Side-chain changes in a nanobody against a RelE/ParE family toxin

The target was a type II toxin-antitoxin system RelE/ParE family toxin from an unclassified Bifidobacterium.

Target sequence: MKAKNRSGSYKVEILPSALRDVEQIVTYIAKSLENRSAALRYADNFYTTFEDLAQLPYSRPLYGAPGTLIHEYRRESVGNYEIFYWIEEAPRQVTVARVIYARRDISKQLK

Starting nanobody, numbered sequentially along the chain: QVQLQESGGGLVQAGGSLRLSCAASGSTFFLLSVGWYRQAPGKEREFVAGITRRRTTNYADSVKGRFTISRDNDTVYLQMNSLKPEDTAVYYCAAARKLVPLFSEEPDYWGQGTQVTVSS

Modelled complex:
């Protein structure tokens, strides 16, 4: 199994773009939908998911948008949102790039 | 954008206590590992204490048993007891976008610092 050496202890870095995405989502749910408890649950779920990527980052499906993207993105779902990240094996690092509402045009949100 | 602001510094007699706070604008502070660093005049900035979102803590040997770091969603605290003149420094709050324990990682965001002065 060529992927067996790809588990365990990756560093997880969250890009400023992903932090802005999370900020906007949490603020929207808390203030515009007036649902602070749901906002906190989503925030906790995003953070927990980011931490879990440290263990099995290759277990998630590729985004499957070849060609113009700078990175080979993978995606993971949290409720109605998708987390987009890529992996750099040499430094053993996962980089979380965006958190996007799942029904938006994702090709316009990624580089 | 994360902006960090320290408070709670001041002048205290040796053996006394101070409680520092670090507050951040925005709702993403909860995602960050946060630490306290200090810099005395003429010395390099040094790590003091760090805390992850899940409240896992780490301390420099020079402050273990005297300082306690803690947090809620938008504020990180440093309780400093049994203060010594050697603790005199500017104390900086810092945060990192990496999710590993904060002891050797480069912080991405820094506060402006708060002066702690311990008189003998």
């Amino acid at each position: 199994m060529k992927a067996k050496n790809r588990s365990g202890s990756y560093k997880v870095e969250i890009l400023p773009s992903a932090l802005r995405d999370v900020e906007q989502i949490v603020t929207y749910i808390a203030k515009s939908l007036e649902n602070r408890s749901a906002a906190l649950r989503y925030a906790d779920n995003f953070y927990t998911t980011f931490e879990d990527l440290a263990q099995l980052p290759y277990s998630r499906p590729l985004y499957g948008a070849p060609g113009t993207l700078i990175h080979e993105y993978r995606r993971e779902s949290v409720g109605n949102y998708e987390i987009f990240y890529w992996i750099e094996e040499a430094p053993r690092q996962v980089t979380v790039a965006r958190v996007i509402y799942a029904r938006r045009d994702i090709s316009k949100q990624l580089k | 954008q994360v902006q960090l602001q320290e408070s709670g510094g001041g002048l205290v007699q040796a053996g006394g206590s101070l409680r520092l706070s670090c507050a951040a604008s925005g709702s993403t502070f909860f995602l960050l590992s946060v630490g306290w660093y200090r810099q005395a005049p003429g010395k390099e900035r040094e790590f003091v204490a760090g805390i992850t979102r899940r409240r896992t803590t780490n301390y420099a040997d020079s402050v273990k048993g005297r300082f306690t770091i803690s947090r809620d969603n938008d504020t990180v605290y440093l309780q400093m007891n049994s203060l010594k003149p050697e603790d005199t420094a500017v104390y900086y709050c810092a945060a990192a976008r990496k999710l590993v324990p904060l002891f050797s990682e480069e912080p991405d965001y820094w506060g402006q610092g708060t002066q702690v002065t311990v008189s003998s």

All structures and binding effects described here were predicted by computation, and none was measured in a laboratory.

The first trial put proline in place of the binder's Gly26 (CDR1), which grazed target Glu23, and tyrosine in place of Arg54 (CDR2), which hydrogen-bonded to target Thr48 and formed a salt bridge with Glu51. The modelled interface deteriorated relative to the starting design, and no reliable pose emerged. Lost charge pairing or a stiffened backbone could have been responsible.

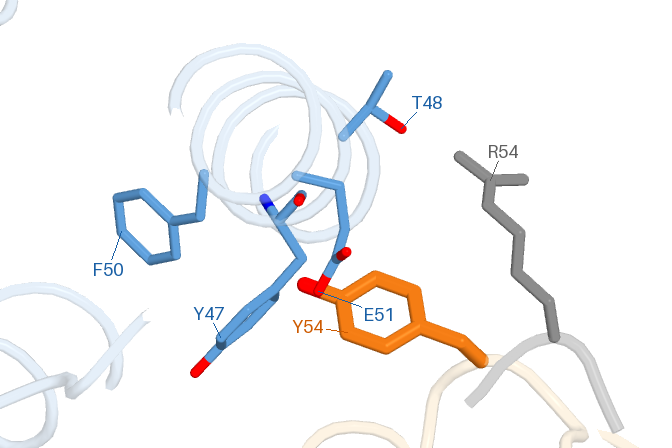
Tyrosine in place of Arg54 near target Thr48 and Glu51, with the old side chain gray, the new one orange and target residues blue. In every panel, a dashed line is a polar contact in that particular model; the text counts only contacts that most of the models share.

The second trial introduced arginine in place of Gly26 and glutamine in place of Arg97 (CDR3). Arg97 formed a salt bridge with target Glu13, hydrogen-bonded to the Ile14 backbone and lay against Pro16 and Leu19. The calculation disfavored the pair and left its placement uncertain. Neutral glutamine cannot form that salt bridge, a plausible cost.

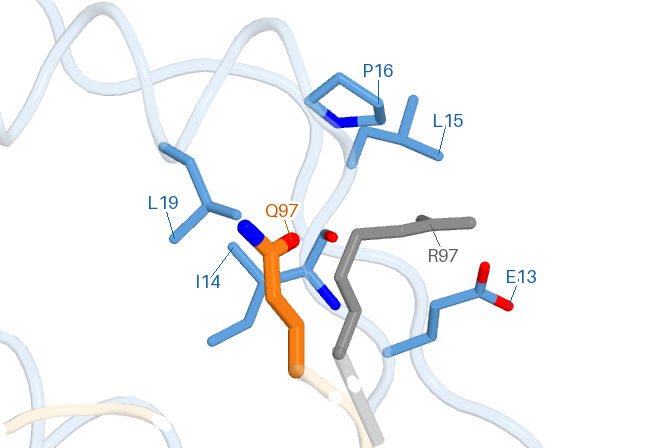
Glutamine in place of Arg97, overlaid on the earlier pose, with target Glu13, Ile14 and Pro16.

The third trial placed asparagine in place of Phe30 (CDR1), which touched target Ala43, and phenylalanine in place of Leu99 (CDR3). Leu99 paired its backbone with target Val12 and nestled among Val12, Ile14, Tyr47, Phe50 and Glu51. This variant was disfavored, with no dependable pose. Asparagine may have given up nonpolar contact, or the new ring may have crowded its site.

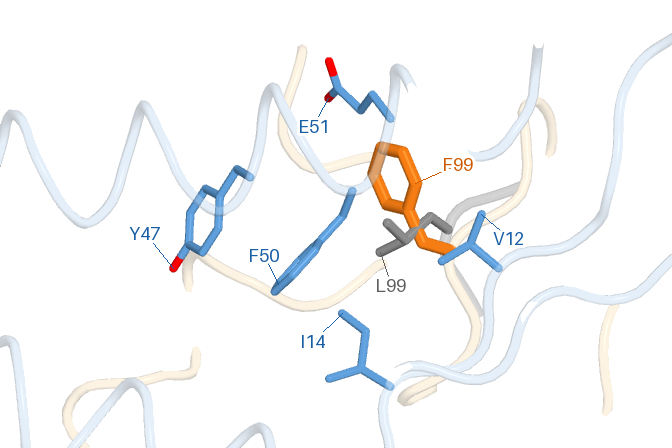
Phenylalanine in place of Leu99 among target Val12, Ile14, Tyr47 and Phe50.

In the fourth trial, threonine stood in place of Ser27 (CDR1), a hydrogen-bond partner of target Glu23, and histidine in place of Tyr109 (CDR3), which brushed target Pro16 and Leu19. The modelled interface deteriorated and the pose became uncertain. Since threonine keeps a hydroxyl and Tyr109 contributed little contact, the cause was unclear.

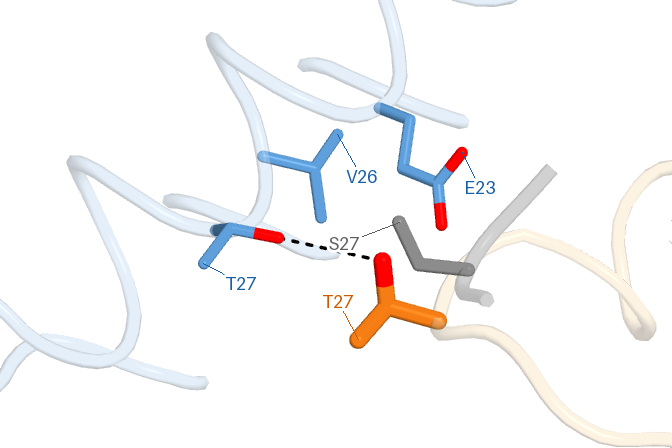
Threonine in place of Ser27 near target Glu23, Val26 and Thr27.

The fifth trial combined phenylalanine in place of Leu31 (CDR1), which rested on target Leu19, Val22 and Tyr47, with histidine in place of Arg97, the partner of target Glu13. The calculation disfavored them and found no convincing pose. Histidine, shorter and mostly neutral, was probably a poor substitute, though added bulk at position 31 may also have mattered.

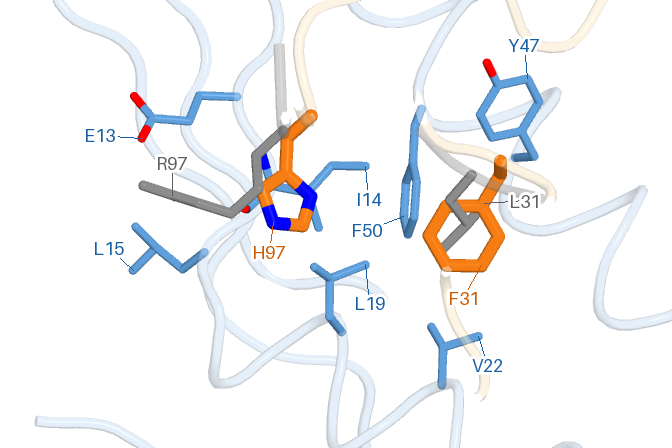
Histidine in place of Arg97 and phenylalanine in place of Leu31, overlaid on the earlier pose, with target Glu13, Leu19 and Tyr47.

The sixth trial used valine in place of Leu99, in its largely nonpolar site, and tyrosine in place of Arg53 (CDR2). Arg53 formed salt bridges with target Asp44 and Glu51, hydrogen-bonded to Thr48 and leaned on Tyr47. The modelled interface was essentially unchanged in quality, and the starting design remained the running best. Val99 kept target Val12, Ile14 and Tyr47 but no longer reached Phe50 or Glu51, while Tyr53 lay against Asp44 and Tyr47. New interactions may have compensated, including a salt bridge from binder Arg54 to target Asp44 and a backbone hydrogen bond from binder Val100 to target Val12.

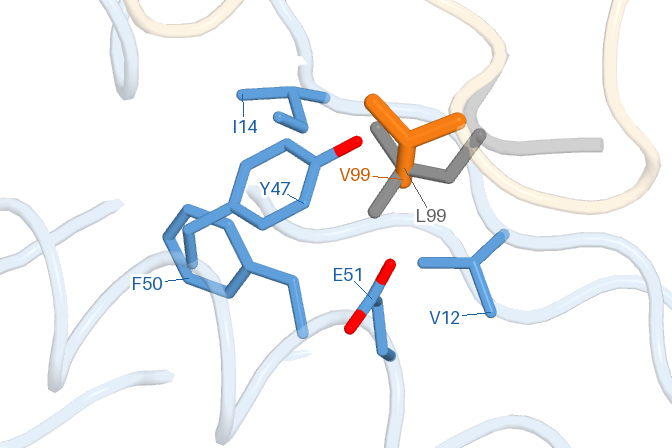
Valine in place of Leu99 among target Val12, Ile14, Tyr47 and Phe50.

The seventh trial paired phenylalanine in place of Leu32 (CDR1), which contacted target Leu19, with phenylalanine in place of Leu99, beside target Val12 and Phe50. The modelled interface deteriorated, leaving no trustworthy pose. Both variants bearing Phe99 had now fared worse, suggesting limited room there, although neither isolated that change.

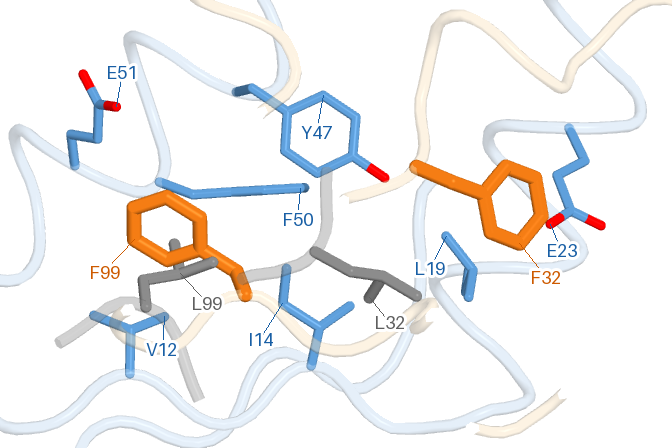
Phenylalanine in place of both Leu99 and Leu32, with target Val12, Leu19 and Phe50.

The eighth trial put serine in place of Phe103 and glycine in place of Glu105, two CDR3 residues without persistent target contact. The calculation favored this pair, and the variant became the running best. Neither new residue engaged the target. Binder Arg54 gained packing against target Tyr47, while binder Ser27 lost its backbone hydrogen bond to Glu23 and Lys98 its salt bridge to Glu13. These contacts did not explain the gain, which may have reflected altered loop conformation.

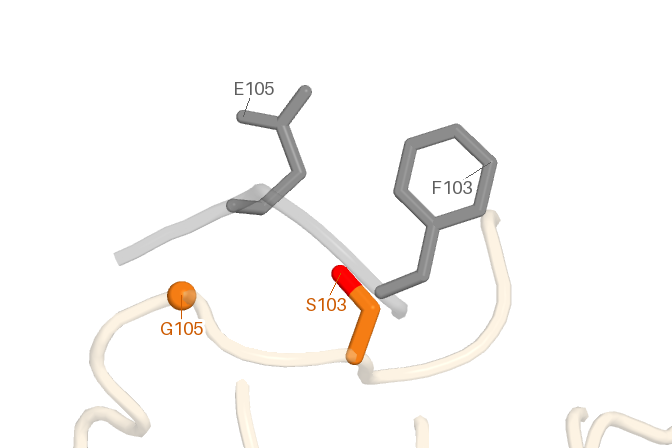
Glycine in place of Glu105 and serine in place of Phe103, with no target residue close enough to draw.

The ninth trial introduced serine in place of Leu31, which by then touched target Ile14, Leu19, Val22, Tyr47 and Phe50, and arginine in place of Lys98 (CDR3), which only skimmed target Val12. The modelled interface deteriorated sharply, without a settled pose. Because arginine preserved the charge, the likelier cause was a small polar serine leaving that hydrophobic patch uncovered.

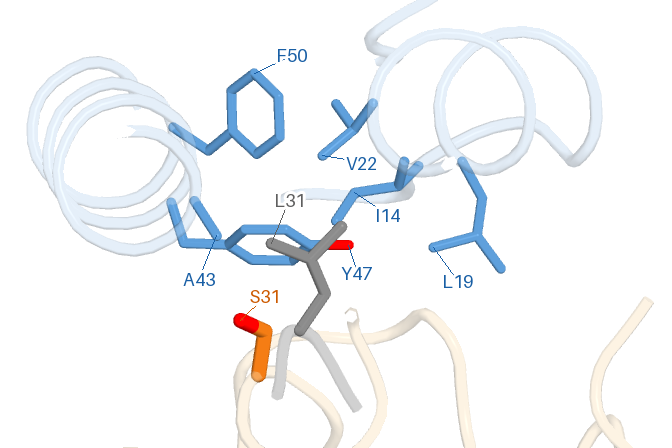
Serine in place of Leu31 near target Leu19, Val22, Tyr47 and Phe50.

The tenth trial set glutamate in place of Arg53 and phenylalanine in place of Arg54. Both arginines paired with target Asp44 and lay on Tyr47, and Arg54 also engaged Glu51 and Thr48. The variant was strongly disfavored and could not be placed reliably. Removing both positive charges and adding a negative one probably made the loop repel this acidic helix face.

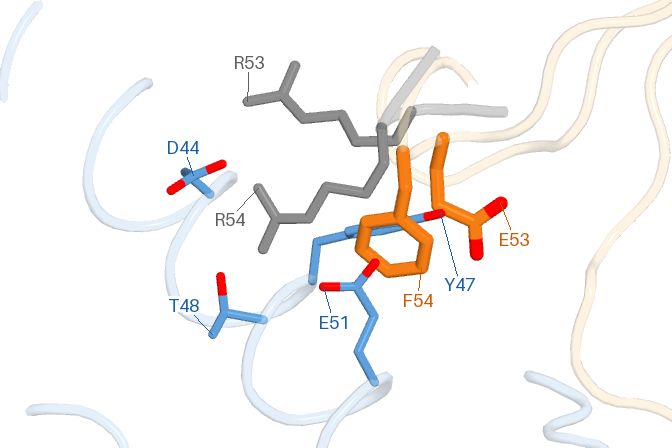
Phenylalanine in place of Arg54 and glutamate in place of Arg53, overlaid on the earlier pose, with target Asp44 and Glu51.

The eleventh trial tested serine in place of Leu99, which sat against target Val12, Tyr47, Phe50 and Glu51. A large deterioration of the modelled interface followed, with no credible pose. Given the earlier tolerance of valine, the site appeared to need a medium-sized aliphatic side chain.

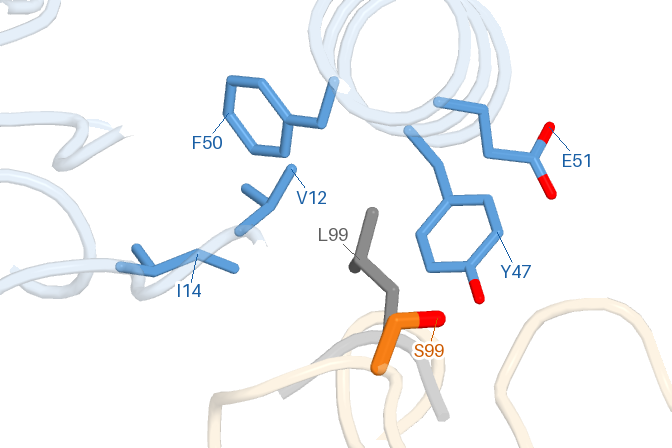
Serine in place of Leu99, overlaid on the earlier pose, with target Val12, Tyr47 and Phe50.

In the twelfth trial, valine stood in place of Ser27, now hydrogen-bonded to target Thr27, and phenylalanine in place of Lys98, marginally touching target Val12. The calculation strongly disfavored the combination and yielded no firm pose. Losing the hydroxyl, or the positive charge near target Glu13, might have contributed.

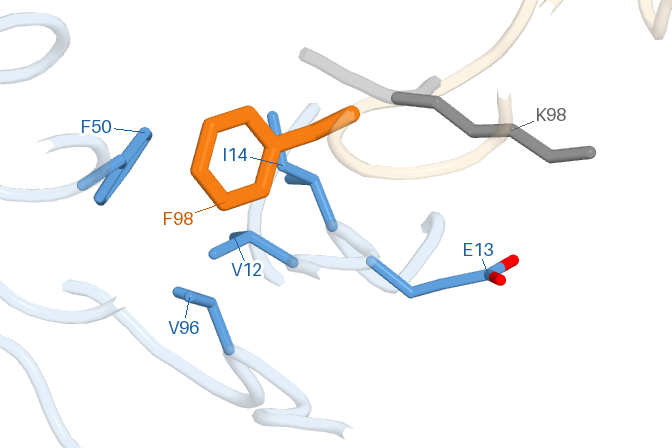
Phenylalanine in place of Lys98, overlaid on the earlier pose, with target Val12, Glu13 and Ile14.

The thirteenth trial put lysine in place of Leu31, on the target's hydrophobic patch, and leucine in place of Thr52 (CDR2), which grazed target Tyr47. The modelled interface deteriorated markedly, and the pose was unresolved. Burying a charge was probably costly. Every variant replacing Leu31 had fared worse, though each carried a second change.

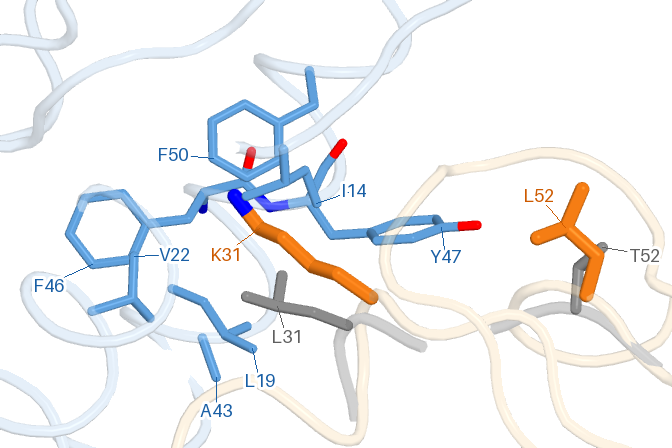
Lysine in place of Leu31 and leucine in place of Thr52, overlaid on the earlier pose, with target Leu19, Tyr47 and Phe50.

The fourteenth trial introduced proline in place of Thr28 (CDR1), which rested on target Leu19, Val22 and Glu23, and glutamate in place of Ser104 (CDR3), which had no lasting contact. The modelled interface improved, and both changes entered the running best. Pro28 kept the same partners and Glu104 gained none. Proline may have steadied CDR1, but neither change could be credited separately.

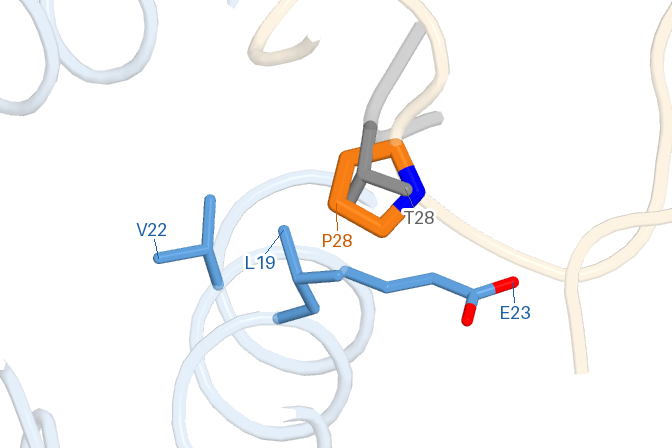
Proline in place of Thr28 beside target Leu19, Val22 and Glu23.

The fifteenth trial tested proline in place of Ser33 (CDR1), which made no stable target contact. This change was favored by the calculation and joined the running best. Pro33 did not engage the target either, but the pose shifted. Binder Pro28 left target Leu19, Val22 and Glu23, while binder Phe29 settled against Val26, Ala39 and Leu40. Restricting the backbone presumably helped the loop present its phenylalanine to that nonpolar surface.

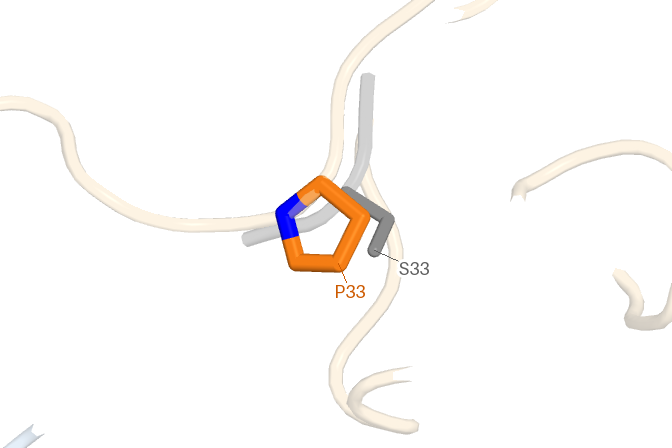
Proline in place of Ser33, with no target residue close enough to draw.

The sixteenth trial put leucine in place of Arg53, which engaged target Asp44, Glu51, Thr48 and Tyr47. The calculation strongly disfavored it. Leu53 retained only Tyr47, while binder Phe29 gained target Ala30 and binder Tyr109 lost Leu19. The missing salt bridges and hydrogen bond were the likely cause. Tyrosine had been tolerated here, but in a different background where it still touched Asp44 and binder Arg54 took over that salt bridge.

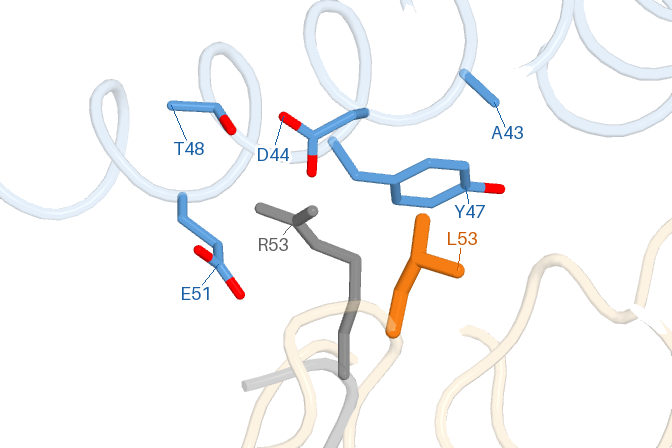
Leucine in place of Arg53 near target Asp44, Tyr47, Thr48 and Glu51.

The best design overall came from the fifteenth trial and carried Pro28, Pro33, Ser103, Glu104 and Gly105. Its interface was confidently predicted and greatly improved over the start.

Final sequence: QVQLQESGGGLVQAGGSLRLSCAASGSPFFLLPVGWYRQAPGKEREFVAGITRRRTTNYADSVKGRFTISRDNDTVYLQMNSLKPEDTAVYYCAAARKLVPLSEGEPDYWGQGTQVTVSS

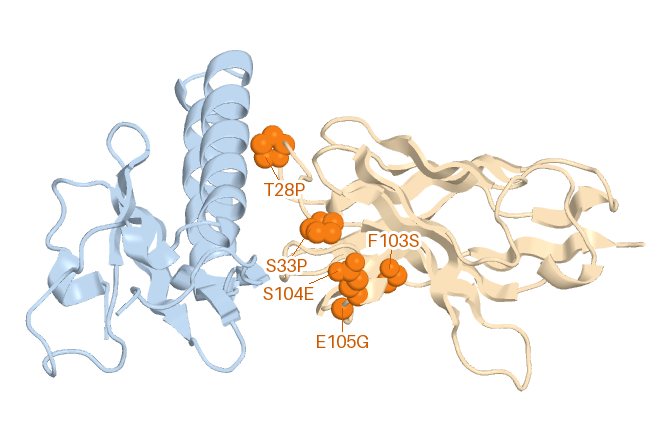
The final complex, with the target pale blue, the binder pale orange and side chains that differ from the start as orange spheres.

Against this target, the predictions favored arginines at binder positions 53 and 54, facing the acidic helix bearing Asp44 and Glu51. They also favored Arg97 against target Glu13, with the backbones of binder residues 97 and 99 pairing with the target strand at Ile14 and Val12. Medium-sized aliphatic side chains suited binder positions 31, 32 and 99, covering target Val12, Ile14, Leu19, Ala43, Tyr47 and Phe50. In a CDR1 containing Pro33, binder Pro28 and Phe29 covered the surface around target Val26, while framework Asp74 paired with target Arg36.

The calculations argued against serine at binder position 99 and leucine at 53 and, less directly, against removing the other arginines, putting polar residues at 31 or crowding the leucine sites with aromatic rings. The predicted gains came from loop changes that left these anchoring side chains intact.